# Designing a minibinder for putative glycerophosphoryl diester phosphodiesterase 1

The target was bacterial putative glycerophosphoryl diester phosphodiesterase 1.

Target sequence: MIIVGHRGARNLWPENSMSGFRRLIALGADAVEFDVQETRDGKAVVIHDPLLDRTTEGAGAVRDHDAAEVLATRLRKGQGAQGEPQRGDEADECVPPLAEVLKLFAPTRMEVHVEIKTDAAGELPPGAIARTVQALHDAGVADRSVLTCFVPEVLAQVLAHWPRGRVLASLDHRSAEMLGGITRALARYAALPGCIVAVEKKLLAATWPQCLAALGSERLGAWVVNEPDEIAQWLTMPLRQITTDRPDLALAARATP

Starting binder: QTNKELREELKRRMYKAYEKYLNNDDEDAYDEKLEEVLEEFKKKMDEEDFEELKEIFEWYLYR

Every structure and binding outcome here was computed from models of the complex, not measured.

## I56W

Judged against the parent sequence, I56W greatly diminished predicted binding. Ile56, in the binder's third helix, had rested against target Pro50 and Leu51, whereas the tryptophan variant could not be placed reliably. Its indole ring may have been too bulky for this small hydrophobic patch.

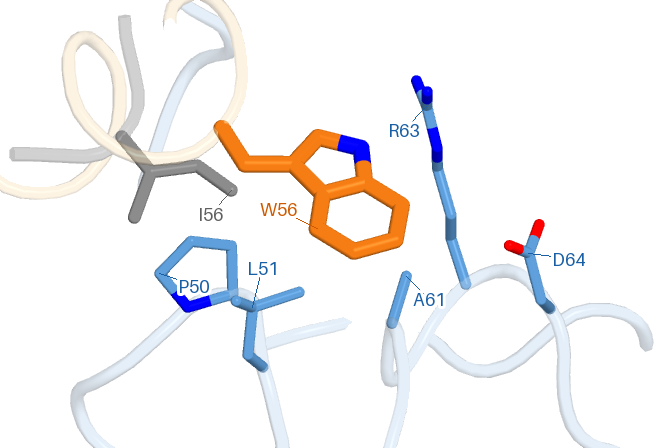
I56W near target Pro50 and Leu51, with the old side chain gray, the new one orange and target residues blue. The close-ups each come from a single predicted structure, whose polar contacts are dashed; the text follows the consensus of the predictions, so the two can differ.

## K11Y

The predicted effect of K11Y was strongly unfavorable. Lys11, in the binder's first helix, had lain against target Asp53 and formed a salt bridge with it. Tyrosine cannot supply that positive charge, which may be why no dependable binding arrangement emerged.

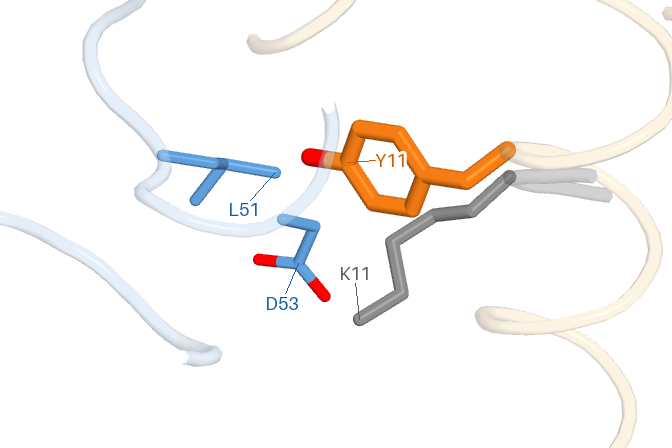
K11Y laid onto the parent's pose, beside target Leu51 and Asp53.

## L61K

After L61K, the binder was expected to hold the target far more loosely than the parent did. Leu61, in the third helix, had only grazed target His48 and Asp49. A nearby aspartate might seem to invite lysine, but the variant's placement was uncertain, suggesting that this site preferred a nonpolar side chain.

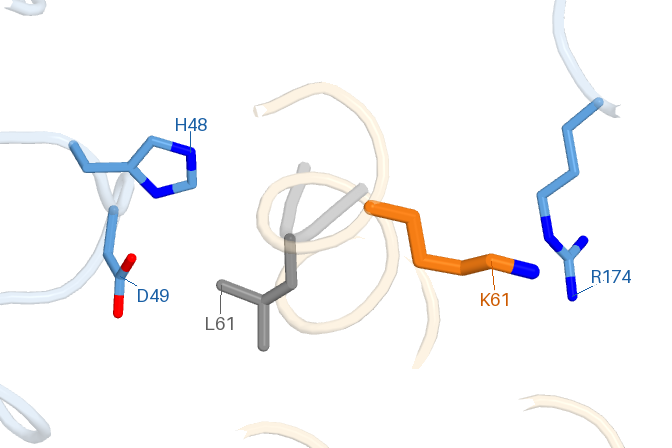
L61K laid onto the parent's pose, near target His48, Asp49 and Arg174.

## E27Q + Y60W + Y62M

Set against the parent, E27Q + Y60W + Y62M was inferior in modelled binding. In the binder's second helix, Gln27 removed a negative charge near target Asp172 and Glu200 but lost the hydrogen bond to His173. In the third, Trp60 kept tyrosine's packing against target Pro50, Thr118 and Asp119, while Met62 gave up the hydrogen bond to target Arg174 and barely reached it. The lost polar contacts may have outweighed any relief from repulsion.

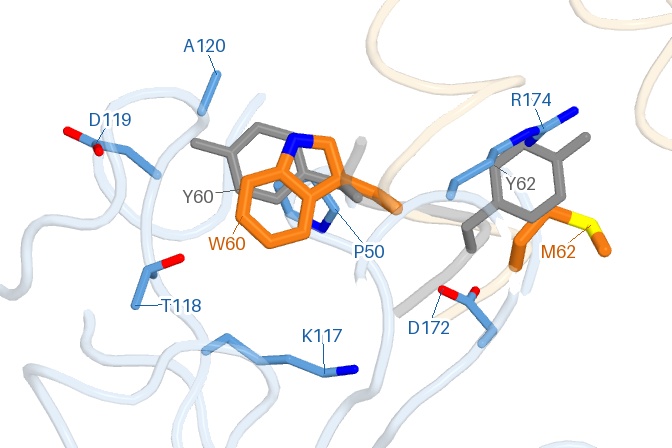
Y60W and Y62M among target Pro50, Thr118, Asp119 and Arg174.

## I56L

The binder with I56L was a weaker predicted hit than the parent. Leucine still met target Pro50 and Leu51, although binder Tyr60 slipped away from target Thr118. Since both an isomer and a larger residue did worse here, isoleucine's particular branched shape probably mattered.

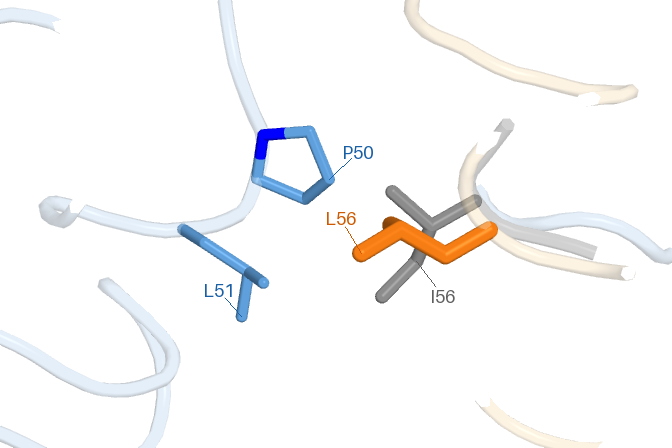
I56L against target Pro50 and Leu51.

## L61M

Compared with the parent, L61M greatly improved predicted binding. Where leucine had only brushed the surface, methionine packed against target Asp49. Its flexible, unbranched chain probably reached farther without bringing lysine's charge. Elsewhere, binder Asn23 gained a hydrogen bond to target Arg10, and binder Glu27 a salt bridge to target Arg174. This candidate became the parent sequence.

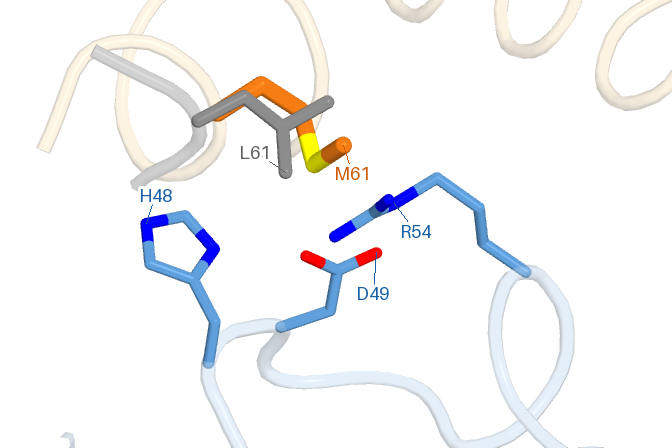
L61M beside target His48, Asp49 and Arg54.

## Y15F + L22F + Y62E

Together, Y15F + L22F + Y62E were highly unfavorable for computed binding. In the binder's first helix, Phe15 preserved the packing on target Asp53 and Arg54, but Phe22 lost leucine's contact with target Arg10. Glu62 replaced tyrosine's packing and hydrogen bond at target Arg174 with a salt bridge, while binder Glu27 lost its own bridge to that arginine. The new ion pair may merely have displaced an existing one.

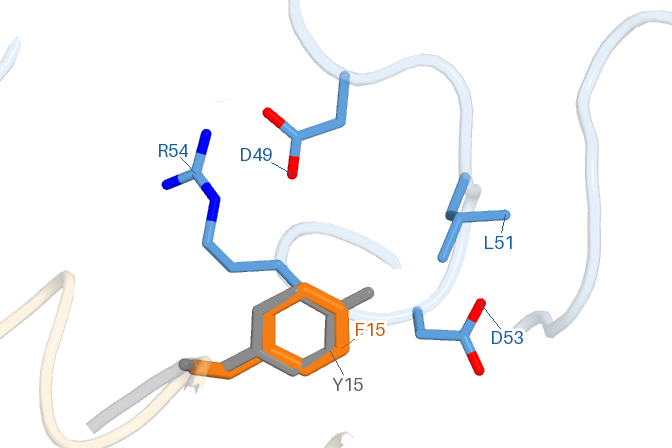
Y15F next to target Asp53 and Arg54.

## E19Q + L22N + L53E

With E19Q + L22N + L53E, the predicted grip was much looser than the parent's, and the complex could not be modelled with confidence. In the binder's first helix, Gln19 removed the charge that had paired with target Arg10 and Arg54, and Asn22 replaced a leucine lying against Arg10. Binder Leu53, in the third helix, had made no lasting target contact. The loss could not be assigned to one change.

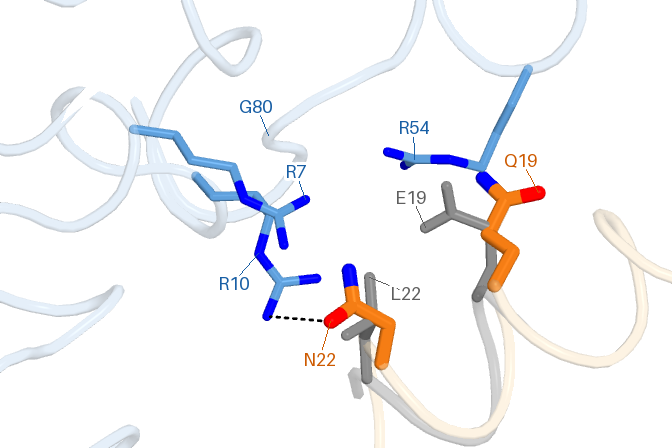
L22N and E19Q near target Arg7, Arg10 and Arg54.

## Y18W + L53M + Y60P

Y18W + L53M + Y60P proved far inferior to the parent in predicted binding, with no trustworthy pose. Binder Tyr18, in the first helix, had hydrogen-bonded to target Arg7 and leaned on Arg54. Binder Tyr60 had covered target Pro50, Asp119 and Ala120, bonding to the Ala120 backbone. Proline may also have distorted the third helix, though its effect was inseparable from those of Trp18 and Met53.

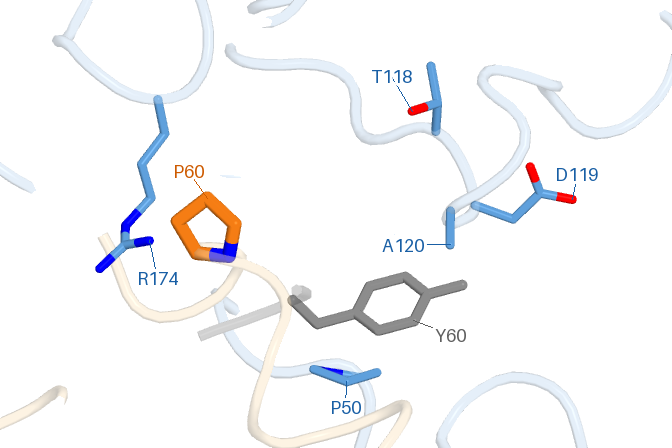
Y60P laid onto the parent's pose, near target Pro50, Asp119 and Ala120.

## E55V

E55V gave a predicted hit comparable to the parent. Glu55, in the binder's third helix, had packed against target Ala120, which the shorter valine hardly reached. That contact apparently contributed little, and the change was not kept.

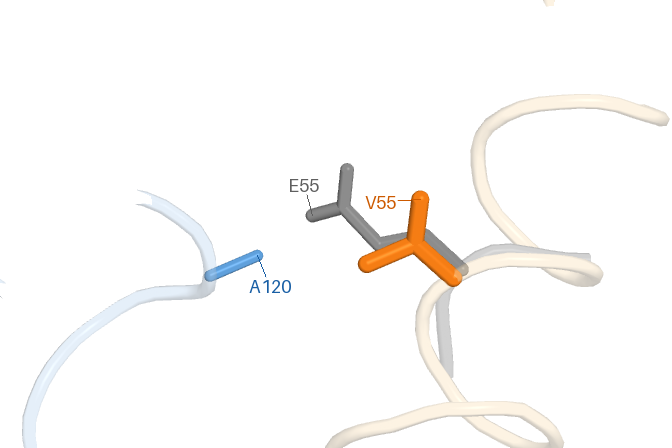
E55V beside target Ala120.

## K11R + N23Y + L53A

Relative to the parent, K11R + N23Y + L53A sharply reduced predicted binding and left the binder's position unresolved. Arg11 retained the charge that had paired with target Asp53, but in a different shape. Tyr23 replaced the first-helix asparagine that had hydrogen-bonded to target Arg10, and Ala53 shortened a binder side chain with no regular target partner. Preserving the charge at position 11 was not enough in this combination.

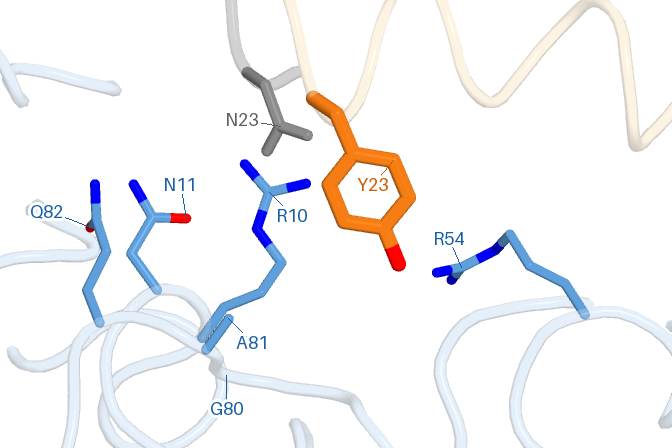
N23Y near target Arg10, Asn11 and Arg54.

## E27Y

The modelled effect of E27Y on binding was very unfavorable. The binder lost its salt bridge from Glu27 to target Arg174, and tyrosine only skimmed target Glu200 and Trp223. Binder Glu19 also lost its bridges to target Arg10 and Arg54. New polar contacts from binder Glu58 and Arg63 did not compensate, suggesting that the acid at position 27 helped seat the wider interface.

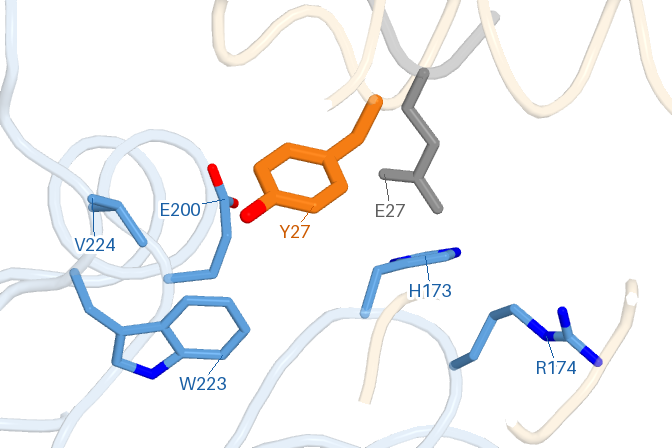
E27Y among target Arg174, Glu200 and Trp223.

## L53E

After L53E alone, the binder was predicted to hold on far more weakly than the parent, with no reliable placement. Target contacts did not explain this, since binder Leu53 had no persistent ones. It may instead have supported the binder's own helical packing. This change alone could therefore have accounted for the earlier loss with E19Q + L22N + L53E.

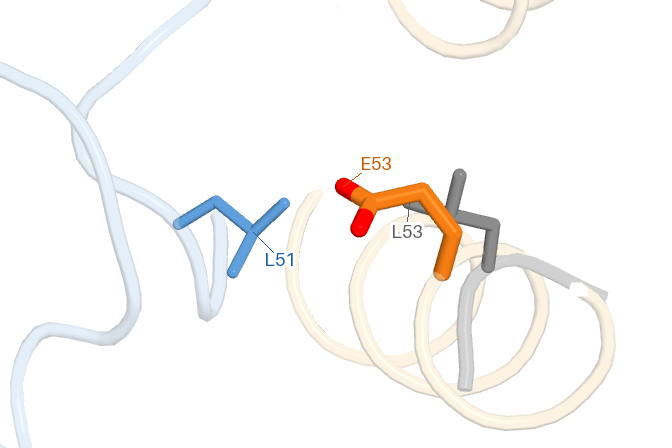
L53E laid onto the parent's pose, near target Leu51.

## L22D + D25Y + Y60F

Beside the parent, L22D + D25Y + Y60F was markedly inferior in computed binding. Binder Asp22 exchanged leucine's packing for salt bridges with target Arg7, Arg10 and Arg54. In the following loop, however, Tyr25 traded a bridge to target Lys201 for packing on Trp223 and Val224. Binder Phe60 stayed on its patch but lacked the hydroxyl to bond with the target's Ala120 backbone. Those losses may have outweighed the new charge pairs.

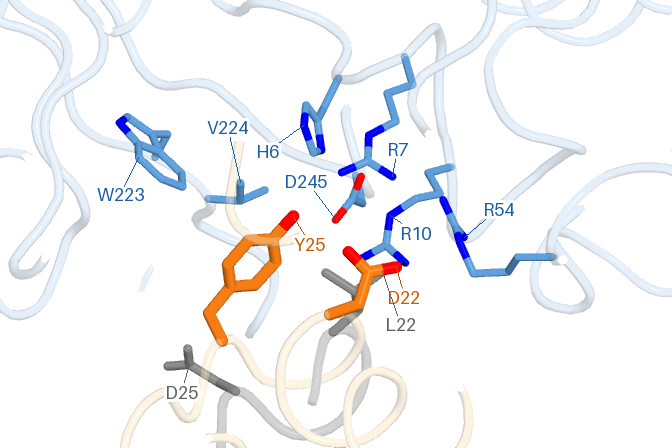
D25Y and L22D with target Arg7, Arg10, Arg54, Trp223 and Val224.

## Y18W + E19R + W59Y

The binder carrying Y18W + E19R + W59Y was a much weaker predicted hit than the parent. Trp18 still rested on target Arg54 but lost the hydrogen bond to Arg7. Binder Arg19 made no stable contact, plausibly because target Arg10 and Arg54, glutamate's former partners, repelled it. In the third helix, Tyr59 kept tryptophan's contact with target Ala120 but not Asp119. Binder Met61 also left target Asp49.

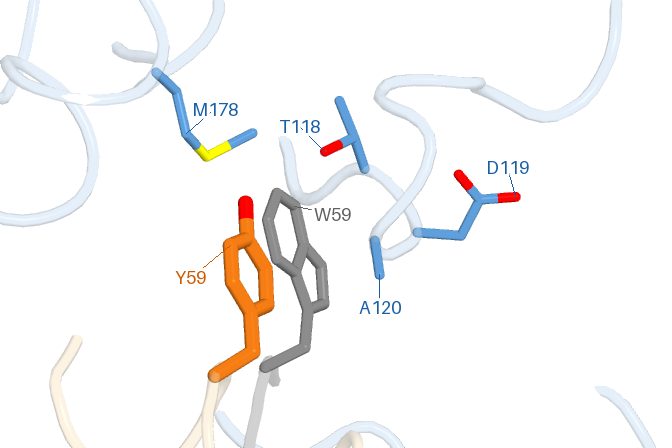
W59Y near target Asp119, Ala120 and Met178.

## Y15I + L22E + Y60E

Judged against the parent, Y15I + L22E + Y60E improved predicted binding. Binder Ile15 maintained the packing on target Asp53 and Arg54. Glu22 kept leucine's contact with target Arg10, hydrogen-bonded to it through the backbone, and formed salt bridges with Arg7, Arg10 and Arg54, despite the like charge of nearby target Glu15.

Binder Glu60 preserved tyrosine's packing and its bond to the target's Ala120 backbone, adding a salt bridge to target Arg63. Binder Tyr18 and Glu19 lost their respective polar links to target Arg7 and Arg10. Adding charge pairs while retaining packing plausibly helped, although no change was tested alone. All three were carried into the new parent sequence.

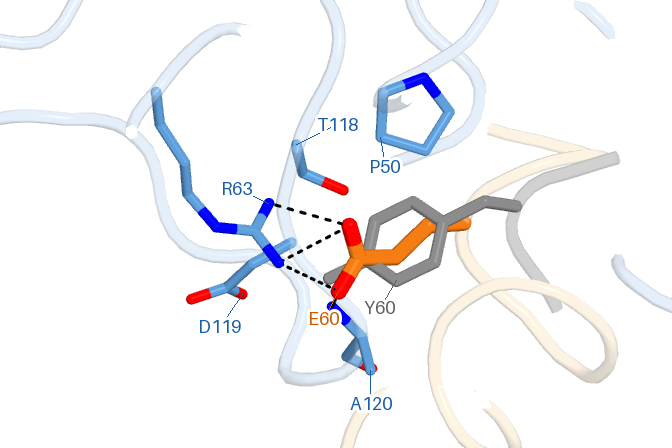
Y60E with target Pro50, Arg63, Asp119 and Ala120.

## K11S + D31Y + R63M

K11S + D31Y + R63M had a strongly unfavorable predicted effect, and the binder shifted on the target. Ser11 still touched target Leu51 but lost the bridge to Asp53. In the second helix, Tyr31 replaced a salt bridge to target Arg174 with packing and a bond to its backbone. The binder's terminal Arg63 had hydrogen-bonded to target Lys117, Asp119 and Ala120 and lain against Met178, whereas methionine packed on target Phe150. Losing these polar anchors together probably let the binder move.

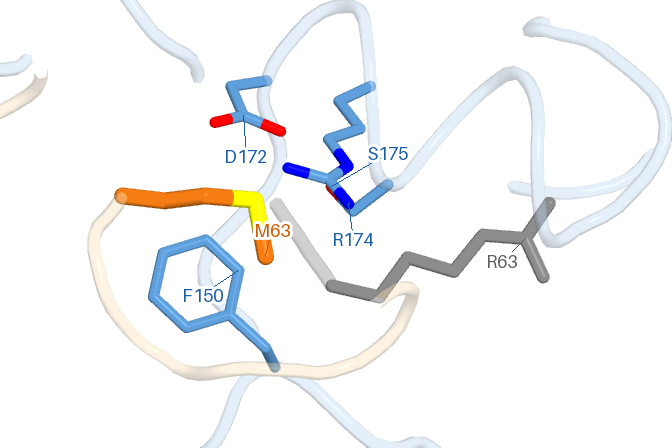
R63M with the old binder laid onto the new pose, near target Phe150, Asp172 and Arg174.

## N24T

After N24T, the binder was expected to hold the target about as tightly as the parent did. Neither asparagine nor threonine at this end of the first helix made sustained target contact, consistent with the neutral result. The parent was retained.

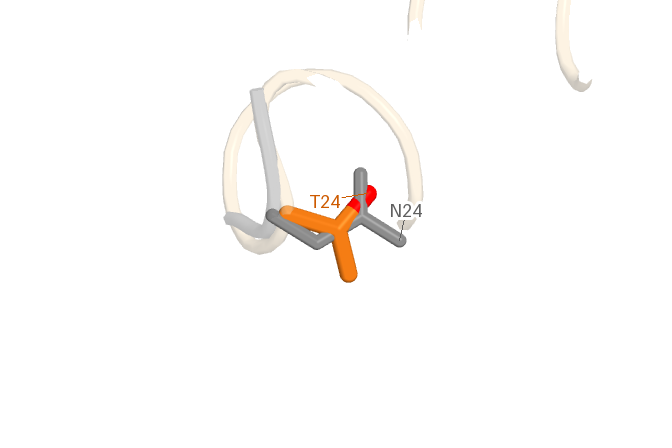
N24T, with no target residue close enough to be drawn.

## What the predictions favor

The best design combined L61M with Y15I + L22E + Y60E. It had a confidently modelled interface and far better predicted binding than the starting binder.

Final binder: QTNKELREELKRRMIKAYEKYENNDDEDAYDEKLEEVLEEFKKKMDEEDFEELKEIFEWEMYR

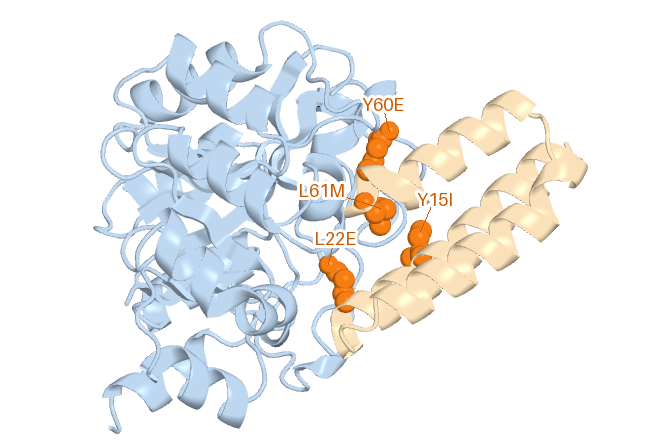
The final complex, with the target pale blue, the binder pale orange and side chains changed from the start as orange spheres.

The predictions favored acidic binder residues opposite the target's basic ones: Glu22 at Arg7, Arg10 and Arg54, Asp25 at Lys201, Glu27 and Asp31 at Arg174, and Glu60 at target Arg63. In the other direction, binder Lys11 paired with target Asp53, and binder Arg63 bonded to the target loop spanning Lys117 to Ala120. Among these, only positions 11 and 27 were changed in isolation, so support for the rest was less direct.

They also favored carefully shaped nonpolar side chains on the target's Asp49, Pro50 and Leu51, with isoleucine at binder position 56 and methionine at 61. Binder Ile15 and Tyr18 packed against target Arg54, Trp59 against Ala120 and Met178, and Tyr62 against Arg174. Binder positions 24 and 55 tolerated the changes tried.

The models argued against replacing the charges at binder positions 11 and 27 with tyrosine, enlarging or reshaping Ile56, and putting lysine at 61. They also favored keeping binder Leu53, which appeared important even without a steady target contact.